Substitutions at a Lysine-Lined Binding Site: A Minibinder Against a Core-Binding Domain

Target, a core-binding (CB) domain-containing protein from Streptosporangiales, possibly one domain of a longer chain: MPGGPSGHSSRRTFQPRDVLGRLELRSVVTSIDTRRDPLTKILVGTYEGSIYEEGDGYTGALSLGFGPDGKRKRLKRKGRTKAEVKSKLKEAVEELDKGVKTDRNYYVRDAVEDWLAAFAKTGKSSNTNEVYRSLADHQLIPFIGRTRLKKLTADDVETWLNGRAERLTSSSLGIVHSILKRSIRRAARHDRIGRNVAELVNTPDGKPCASPRSVET
Starting binder, a minibinder of 89 residues: MMRLDWSDFRDFNDLVRFVKNELKEFMKEKGVSEAIAWVRLRGKVYKFTLERLSNGLYMLEIEEYPDLNADELEDPNVVEIFMAPAPSQ

Here is the predicted structure of the unmutated complex.
Amino acid sequence: MPGGPSGHSSRRTFQPRDVLGRLELRSVVTSIDTRRDPLTKILVGTYEGSIYEEGDGYTGALSLGFGPDGKRKRLKRKGRTKAEVKSKLKEAVEELDKGVKTDRNYYVRDAVEDWLAAFAKTGKSSNTNEVYRSLADHQLIPFIGRTRLKKLTADDVETWLNGRAERLTSSSLGIVHSILKRSIRRAARHDRIGRNVAELVNTPDGKPCASPRSVET
Amino acid sequence: MMRLDWSDFRDFNDLVRFVKNELKEFMKEKGVSEAIAWVRLRGKVYKFTLERLSNGLYMLEIEEYPDLNADELEDPNVVEIFMAPAPSQ
């Protein structure tokens, strides 16, 4: 009975296995049809995305994290060539990076980071600081951190809190809401914004905990 | 050229981080702002292109191609990596 895989007779007409790993870059490149549209993944700074064919050209999309509704937000650019799309994506990320500290480009994450830095200096317990940092990093910043502070609405805050209420206890939810309120309050004291929309929203109930009489915020 | 063992990596993203760091060091050593790493793994050839941007950030592009010379009998844990400066503009 023939043993299936050995049907190759162990001899191929051109068997460059040992040499292929040592092939010059020019030879490797010429064996790949770069004009066919390969599956393309990109990272620009910390943003992940892809470039793909769409219509008569190319579209590049970068993930900007999650919106207040918990859905992914994307940045898209179109171009006739992959090079054009890459250039547009680089430019868009450079604009995001340059604008982080101006009033027009002061994001929710900037307010939170500034507040956390100031809070750490108050001498509160290290456990409290670690809890605040963890909640900010995992429950706030990924979802609304990339929203410009001046464009944040009460509806955005409410949608975000309702989404987090499915994952967090009432205690943790109250803490993360308080972080946002205090961050924006501090930003208002520094003339970054005139209205604290987070104070306009009540904290919803979170998941039940073992002690339902826990102090609420 | 490097030859590594896939079992040393937790997942593909771990390999990506490794290749990105190696490309950064290669670019520093060669004094260039753009370089390419070709990676062969499990019947695929990946082209990693790393570019240092004017703002100090990096752009990494990963293109996946079938390995037309793959041998199914090869050890699936072998990872081969070649690095070179990007071709001249």

The site on the target has three parts. One helix offers Glu24, Leu25, Val28 and Val29, and runs into a loop with Ile32. A strand, Thr40 to Val44, presents an open edge. A second helix lines up Lys82, Lys86 and Lys90, with the acids Glu94 and Asp97 at its far end. The binder's strand 4, residues 57 to 65, lies along the target's strand, and backbone hydrogen bonds join binder residues 58, 60, 62 and 64 to target residues 45, 43, 41 and 39. Around this seam, the binder's Glu51, Glu61 and Glu63 pair with the target's lysines, while its Trp38 covers Leu25, Val28, Val29 and Ile32.

All structures and rankings here are computed, not measured, so an experiment could disagree with any of them. Each round applies its substitutions together to the baseline, the best design so far.

The first round puts serine in place of Val45, histidine in place of Tyr58 and tyrosine in place of Leu60. In the baseline, Val45 packs against the target's Ile32, Tyr58 shares a backbone hydrogen bond with Gly45, and Leu60 both pairs with and packs on Leu43. The variant ranks far lower, and the baseline stays. The model finds no trustworthy bound arrangement, so there are no new contacts to read. Small, polar serine is probably a poor partner for Ile32, but the three changes cannot be separated.

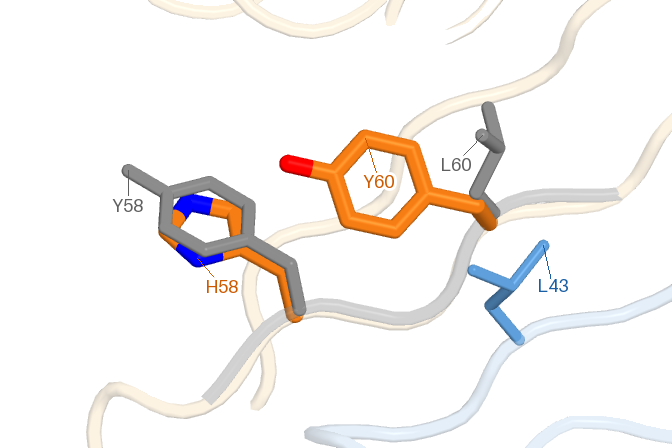
Tyrosine in place of Leu60 and histidine in place of Tyr58, near the target's Leu43, with the variant laid onto the earlier pose; old side chains are gray, new ones orange and target residues blue. In every panel, a dashed line is a polar contact in that particular model; the text counts only contacts that most of the models share.

The second round brings alanine in place of Glu63, leucine in place of Asp71 and isoleucine in place of Glu74. Glu63 packs on the target's Pro38 and forms a salt bridge with Lys82; the other two sit in loops without steady contact. The variant comes out behind in the prediction, and the baseline stays. Ala63 only grazes Pro38 and Leu39. The pose shifts, with binder Asn69 now meeting Ser31 and Phe82 trading Arg22 for Glu24 and Val28. Losing the negative charge opposite Lys82 is a likely cost, though the loop changes may contribute.

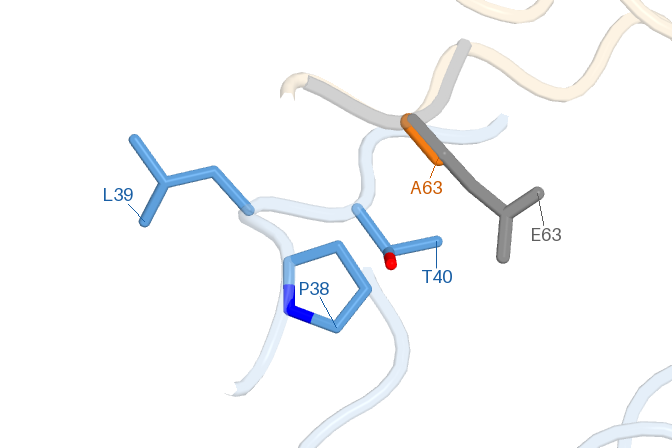
Alanine in place of Glu63, near the target's Pro38, Leu39 and Thr40, with the old binder laid onto the new pose.

Next come leucine in place of Met1, histidine in place of Arg40 and methionine in place of Leu60. Met1 packs on the target's Gly21, Arg40 has no steady partner, and Leu60 holds Leu43 as before. This is a poorer predicted binder, and the baseline is kept. Leu1 and His40 each make only slight contact with Leu25, while Met60 keeps both of the old contacts with Leu43. Elsewhere, the backbone bond from Glu64 to Leu39 and the contact of Phe82 with Arg22 disappear. Those losses may matter, but the contacts do not show which substitution is responsible.

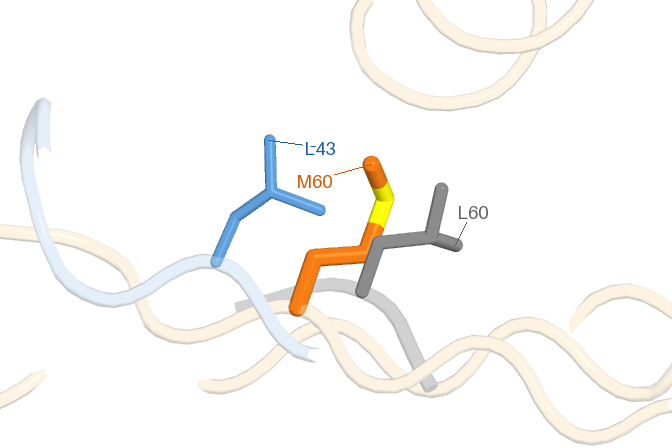
Methionine in place of Leu60, near the target's Leu43.

The fourth round has glutamate in place of Leu57, aspartate in place of Glu61, tyrosine in place of Glu80 and proline in place of Ala84. Leu57 packs on the target's Gly45 and Asp97. Glu61 lies over Thr40, Ile42 and Lys86, with salt bridges to Lys82 and Lys86. Glu80 and Ala84 lightly touch Gly21 and Leu25. The set is expected to reduce affinity sharply, and the baseline stands. Asp61 keeps Lys86 but loses its other partners, Tyr80 and Pro84 touch nothing steadily, and the pose shifts. Glu57 still reaches Gly45 but now sits close to Asp97, where two negative charges probably repel.

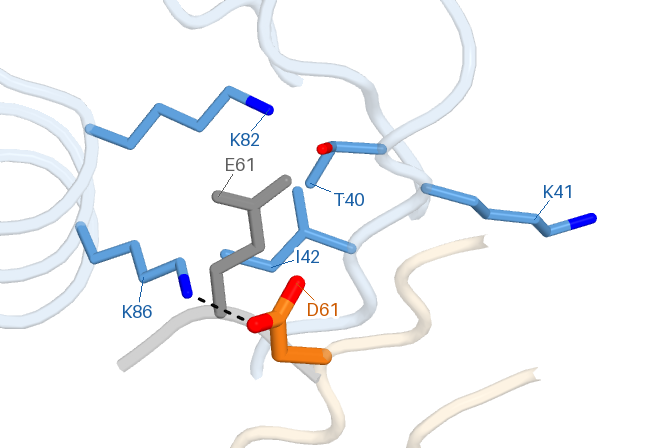
Aspartate in place of Glu61, near the target's Thr40, Lys41, Ile42, Lys82 and Lys86.

The fifth round places phenylalanine in place of Met59, methionine in place of Glu61, isoleucine in place of Leu68 and aspartate in place of Leu73. Met59 packs on the target's Ile42, Val44, Lys86 and Lys90; Glu61 has the contacts just described; Leu68 brushes Ser31; Leu73 touches nothing steadily. This variant ranks higher and becomes the new baseline, carrying all four changes. Phe59 keeps its predecessor's contacts and adds Leu89. Met61 retains Thr40 and Lys86 without the salt bridges, Ile68 packs on Ser31, and Asp73 remains free. In the shifted pose, the binder's Glu34 and Glu51 both pair with Lys86, while the backbone bonds of Tyr58 and Glu64 are lost, as is the contact of Phe82 with Arg22. The new acidic partners for Lys86 may make up for the charge lost at position 61, but no single change can be given the credit.

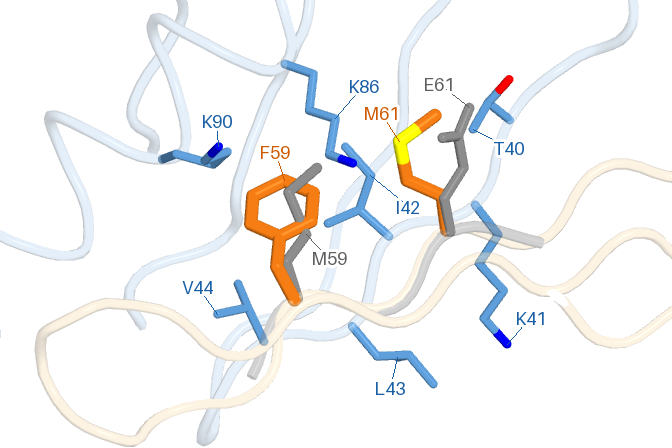
Phenylalanine in place of Met59 and methionine in place of Glu61, near the target's Thr40, Lys41, Ile42, Leu43, Val44, Lys86 and Lys90, with the old binder laid onto the new pose.

The sixth round combines leucine in place of Glu51, methionine in place of Leu53, alanine in place of Leu60 and phenylalanine in place of Tyr65. Glu51 now forms salt bridges with the target's Lys86 and Lys90, Leu53 packs on Lys90, Leu60 holds Leu43, and Tyr65 covers Ile32 and Pro38. The variant ranks lower, so the baseline remains. Met53 gains Val44, Val93 and Glu94, and Phe65 matches the old tyrosine's contacts. Ala60 keeps the backbone pairing but not the packing, and Leu57 loses Val44. Leu51 still lies on Lys90, but it has no charge to offer the two lysines, a probable part of the loss.

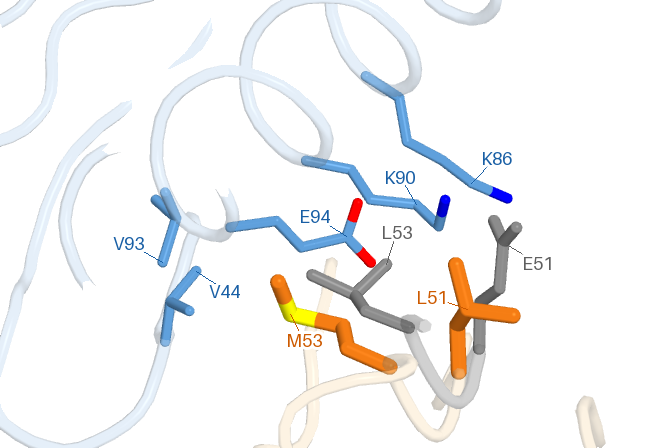
Methionine in place of Leu53 and leucine in place of Glu51, near the target's Val44, Lys86, Lys90, Val93 and Glu94.

Another round sets alanine in place of Ile68, tyrosine in place of Glu80 and glycine in place of Phe82. Ile68 packs on the target's Ser31, Glu80 has no steady contact, and Phe82 now rests on Glu24, Leu25 and Val28. The prediction is essentially level, and the baseline is retained. Ala68 gains a backbone hydrogen bond with Ser31, while Tyr80 and Gly82 have no steady contact. The pose shifts, Met61 reaches Ile51, and Glu64 regains its backbone bond with Leu39. These gains may offset the missing aromatic ring at position 82.

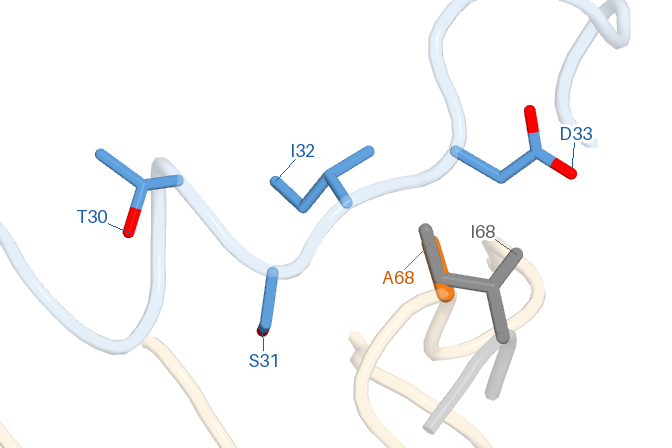
Alanine in place of Ile68, near the target's Thr30, Ser31, Ile32 and Asp33.

The following round introduces lysine in place of Glu51, leucine in place of Tyr65, valine in place of Ile68 and leucine in place of Phe82. The old residues meet, in turn, the target's Lys86 and Lys90; Ile32 and Pro38; Ser31; and Glu24, Leu25 and Val28. The result is a much poorer predicted binder, and the baseline does not move. No reliable pose emerges. Lys51 would bring a positive charge to a spot already crowded with lysines, a plausible source of trouble, but three other changes came with it.

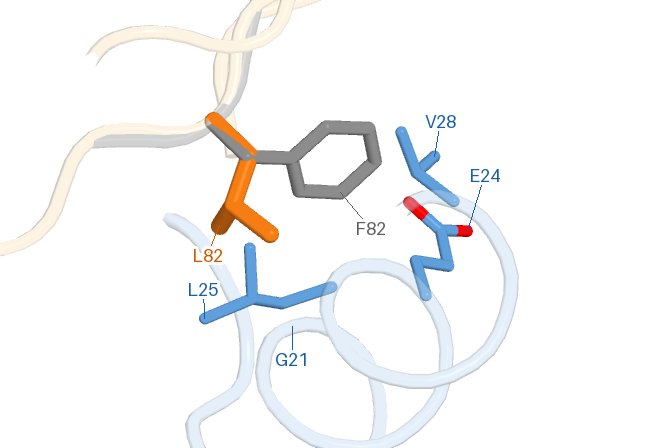
Leucine in place of Phe82, near the target's Gly21, Glu24, Leu25 and Val28, with the variant laid onto the earlier pose.

Round nine uses aspartate in place of Glu25, arginine in place of Ser54 and aspartate in place of Asn55. Glu25, in helix 1, has no steady contact, Ser54 hydrogen-bonds to the target's Glu94, and Asn55 packs on Asp97. Predicted affinity is about unchanged, so the baseline stays. Asp25 and Asp55 touch nothing steadily, and two contacts elsewhere go: Leu57 with Val44 and Pro66 with Arg36. Arg54, however, forms a salt bridge with Asp97, and this attraction of opposite charges may balance the losses.

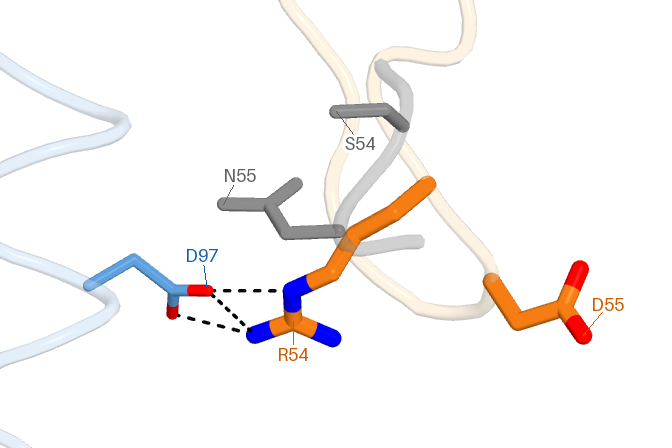
Aspartate in place of Asn55 and arginine in place of Ser54, near the target's Asp97, with the old binder laid onto the new pose.

Round ten has proline in place of Asn21, leucine in place of Phe59 and glycine in place of Ile62. Asn21 lies in helix 1, away from the target. Phe59 packs on Ile42, Val44, Lys86, Leu89 and Lys90, and Ile62 pairs with the backbone of Lys41. The variant falls far behind in the prediction, leaving the baseline in place. Again the model settles on no dependable pose. Proline tends to disrupt helices and glycine to loosen strands, so the binder's own fold may suffer as much as its interface.

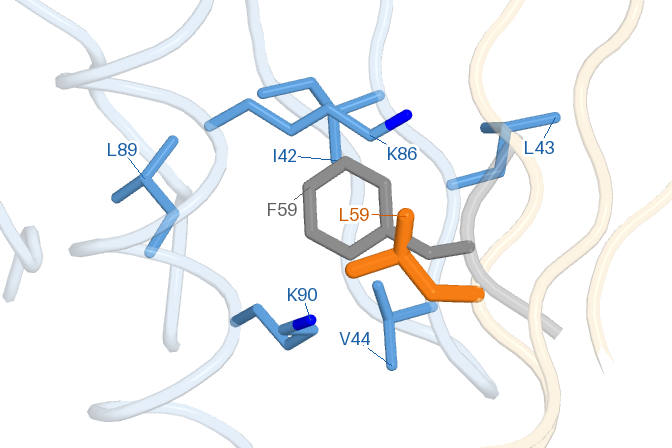
Leucine in place of Phe59, near the target's Ile42, Leu43, Val44, Lys86, Leu89 and Lys90.

Round eleven offers tyrosine in place of Asp8, lysine in place of Asn55, tryptophan in place of Phe59 and valine in place of Glu63. Asp8 packs on the target's Arg12, Asn55 on Asp97, and Phe59 on its five partners; Glu63 touches Pro38 and Thr40 and pairs with Lys82. The set is expected to reduce affinity, and the baseline holds. Tyr8 moves to Arg11, Lys55 has no steady contact, and Trp59 keeps all five of phenylalanine's partners. The pose shifts, weakening contacts at Glu51, Ser54 and Phe82. Val63 retains only Thr40, so the missing charge opposite Lys82 is again a reasonable suspect.

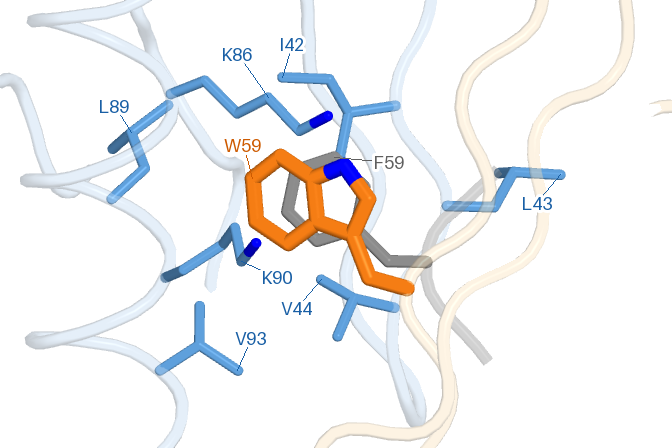
Tryptophan in place of Phe59, near the target's Ile42, Leu43, Val44, Lys86, Leu89, Lys90 and Val93.

Round twelve puts proline in place of Ser54, serine in place of Asn55 and tyrosine in place of Phe82. Ser54 hydrogen-bonds to the target's Glu94, Asn55 packs on Asp97, and Phe82 rests on Glu24, Leu25 and Val28. The variant comes out ahead in the prediction, and all three changes enter the new baseline. Pro54 only skims Glu94, but Ser55 hydrogen-bonds to it, through its backbone as well, and still packs on Asp97. Tyr82 keeps the three contacts of phenylalanine, while Asp67 loses a hydrogen bond to Ser31. A small polar residue at position 55 seems to suit this acidic corner, though the round does not isolate it.

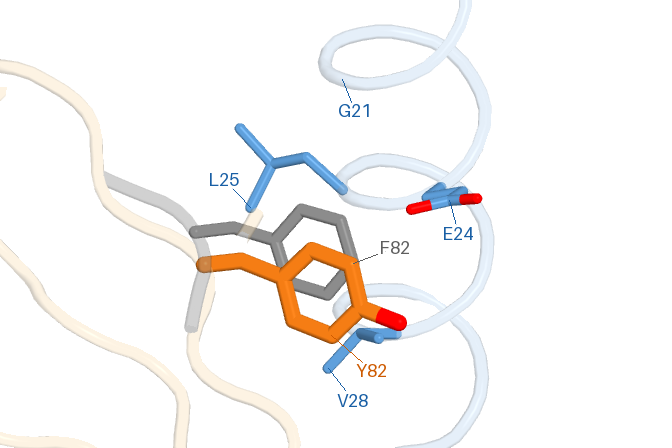
Tyrosine in place of Phe82, near the target's Gly21, Glu24, Leu25 and Val28.

Round thirteen tests asparagine in place of Met1, phenylalanine in place of Arg3 and phenylalanine in place of Asp67. Met1 and Asp67 make slight contact with the target's Glu24 and Ser31, and Arg3 has no steady partner. The ranking hardly moves, and the baseline stays. Asn1 still makes only light contact, now with Glu24 and Leu25. Phe3 packs on Pro16 and Leu20, and Phe67 on Leu23 and Val28. As the pose shifts, Ile68 gains Ile32 and Asp33, Trp38 exchanges Val28 for Ile32, and Tyr82 loses Glu24 and Val28. The new hydrophobic contacts are probably paid for with old ones.

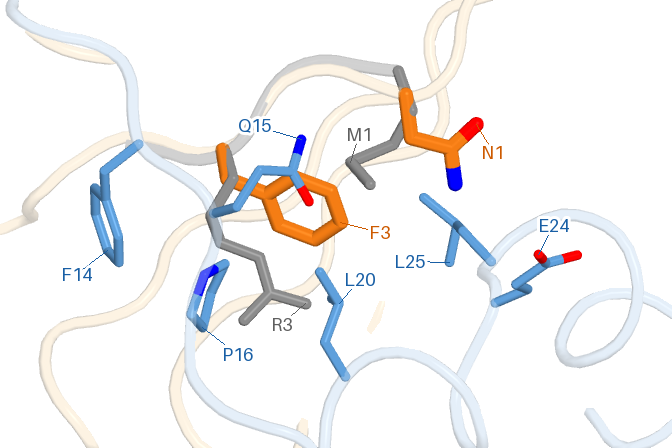
Phenylalanine in place of Arg3 and asparagine in place of Met1, near the target's Phe14, Gln15, Pro16, Leu20, Glu24 and Leu25, with the old binder laid onto the new pose.

Round fourteen has tyrosine in place of Leu60, leucine in place of Ile62 and alanine in place of Pro66. Leu60 and Ile62 pair with the backbones of the target's Leu43 and Lys41, Leu60 also packs on Leu43, and Pro66 brushes Ser31 and Asp33. The variant ranks far lower, and the baseline is unchanged. Yet Tyr60 and Leu62 keep their predecessors' contacts, and Ala66 adds a backbone bond with Asp33. The pose shifts, but the listed contacts do not explain so large a drop.

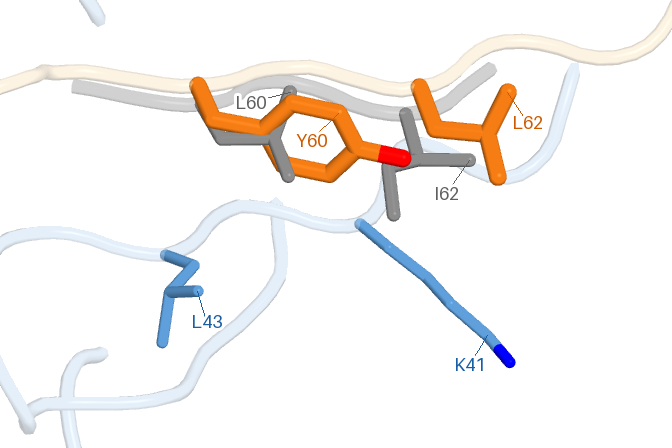
Tyrosine in place of Leu60 and leucine in place of Ile62, near the target's Lys41 and Leu43.

Round fifteen brings serine in place of Phe59, isoleucine in place of Leu60, aspartate in place of Glu64 and tyrosine in place of Asp67. Phe59 has its five partners and Leu60 has Leu43, while Glu64 skims the target's Pro38 and Leu39 and Asp67 skims Ser31. Predicted affinity drops heavily, and the baseline stays. Ile60 keeps Leu43, Asp64 hydrogen-bonds through its side chain to the backbone of Leu39, Tyr67 packs on Ser31, and Tyr58 regains its backbone bond with Gly45. But Ser59 reaches only Val44 and Lys90, and the shifted pose loses the salt bridge from Glu34 to Lys86, the backbone bond from Ser55 to Glu94 and the contact of Leu57 with Val44. Serine is probably too small and polar to fill phenylalanine's place.

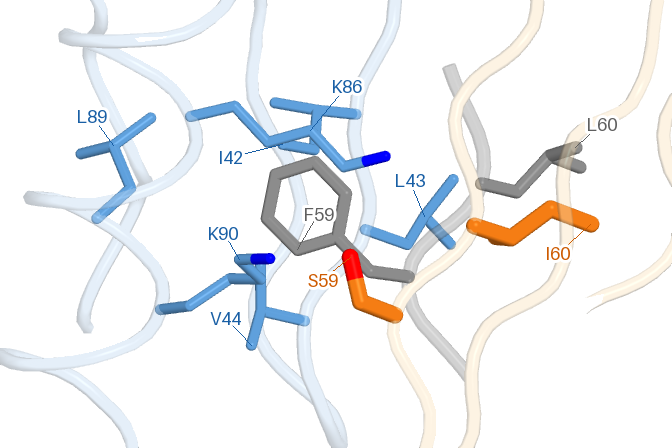
Serine in place of Phe59 and isoleucine in place of Leu60, near the target's Ile42, Leu43, Val44, Lys86, Leu89 and Lys90.

Round sixteen sets asparagine in place of Arg40, methionine in place of Pro54 and isoleucine in place of Leu60. Arg40 now packs on the target's Val28, Pro54 skims Glu94, and Leu60 holds Leu43. The variant is a poorer predicted binder, and the baseline remains. Met54 gains a backbone hydrogen bond to Glu94, and Ile60 keeps both contacts with Leu43. Asn40, a shorter side chain, only grazes Val28, which may account for part of the loss in a pose that also shifts.

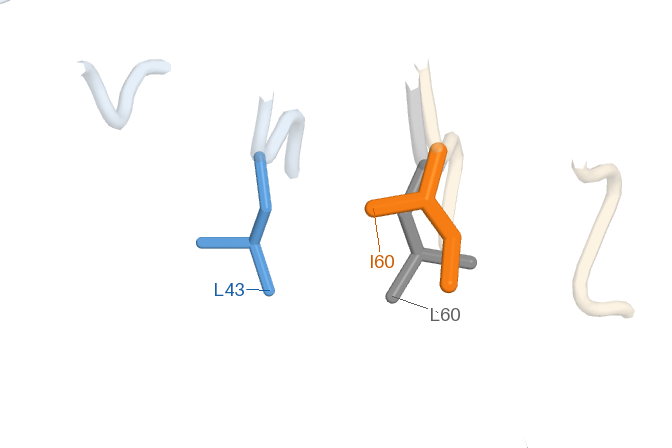
Isoleucine in place of Leu60, near the target's Leu43.

Round seventeen puts glutamine in place of Glu51, aspartate in place of Phe59 and glutamine in place of Asn69. Glu51 packs on and pairs with the target's Lys90, Phe59 covers its five partners, and Asn69 packs on Ser31. The variant ranks far below the baseline, which stays. The model gives no pose that can be relied on. Aspartate is small and charged, so it is unlikely to replace phenylalanine against Ile42, Val44 and Leu89, though the loss of charge at position 51 may also count.

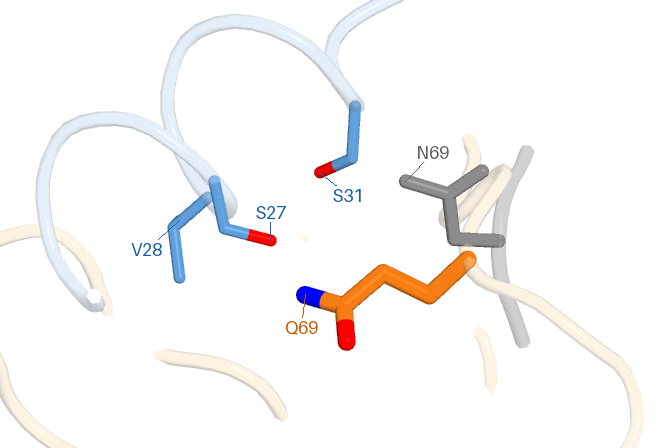
Glutamine in place of Asn69, near the target's Ser27, Val28 and Ser31, with the variant laid onto the earlier pose.

The best design overall is therefore the baseline set in round twelve, which ranks far above the start in the prediction. It carries Pro54, Ser55, Phe59, Met61, Ile68, Asp73 and Tyr82.

Final binder: MMRLDWSDFRDFNDLVRFVKNELKEFMKEKGVSEAIAWVRLRGKVYKFTLERLPSGLYFLMIEEYPDINADEDEDPNVVEIYMAPAPSQ

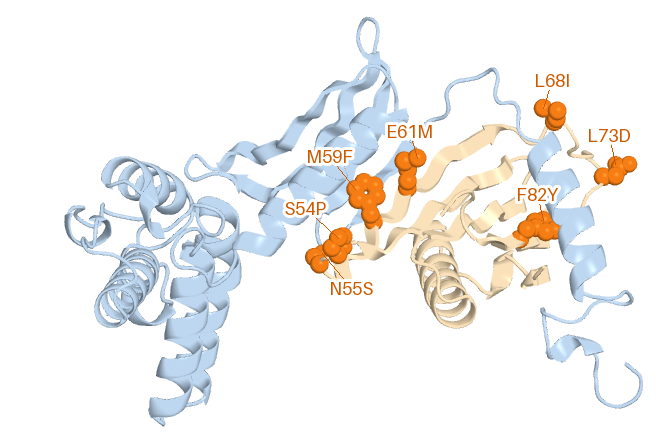
The whole final complex, with the target in pale blue, the binder in pale orange and the side chains that differ from the start as orange spheres.

What, then, do the predictions favor against this target? At the center, binder position 59 favors a large hydrophobic side chain over Ile42, Val44, Lys86, Leu89 and Lys90. Phenylalanine is in the best design, tryptophan keeps the same contacts in a set that ranks lower, and the sets with leucine, serine or aspartate all fall far behind. Beside it, the lysines call for acids. Every set that removes the negative charge at position 51 or 63 ranks lower, so glutamate is favored at both, and Glu34 adds a partner for Lys86. Position 61 can be methionine when other acids serve the lysines.

Along the seam, the backbone pairing of positions 60 and 62 should be preserved. Every set that replaces Leu60 ranks lower, even when its contacts survive, so leucine is the cautious choice, though no round tests it alone. Near Glu94 and Asp97, a small hydrogen-bonding residue such as Ser55 fits, and another acid is best avoided: Glu57 lands beside Asp97, and Asp55 finds no steady contact. Toward the first helix, Trp38, Val45 and Tyr65 supply hydrophobic cover. An aromatic at position 82 suits Glu24, Leu25 and Val28, but the level result with glycine suggests this edge matters less. Since nearly every lesson comes from substitutions made together, each is a lead to test singly, not a settled rule.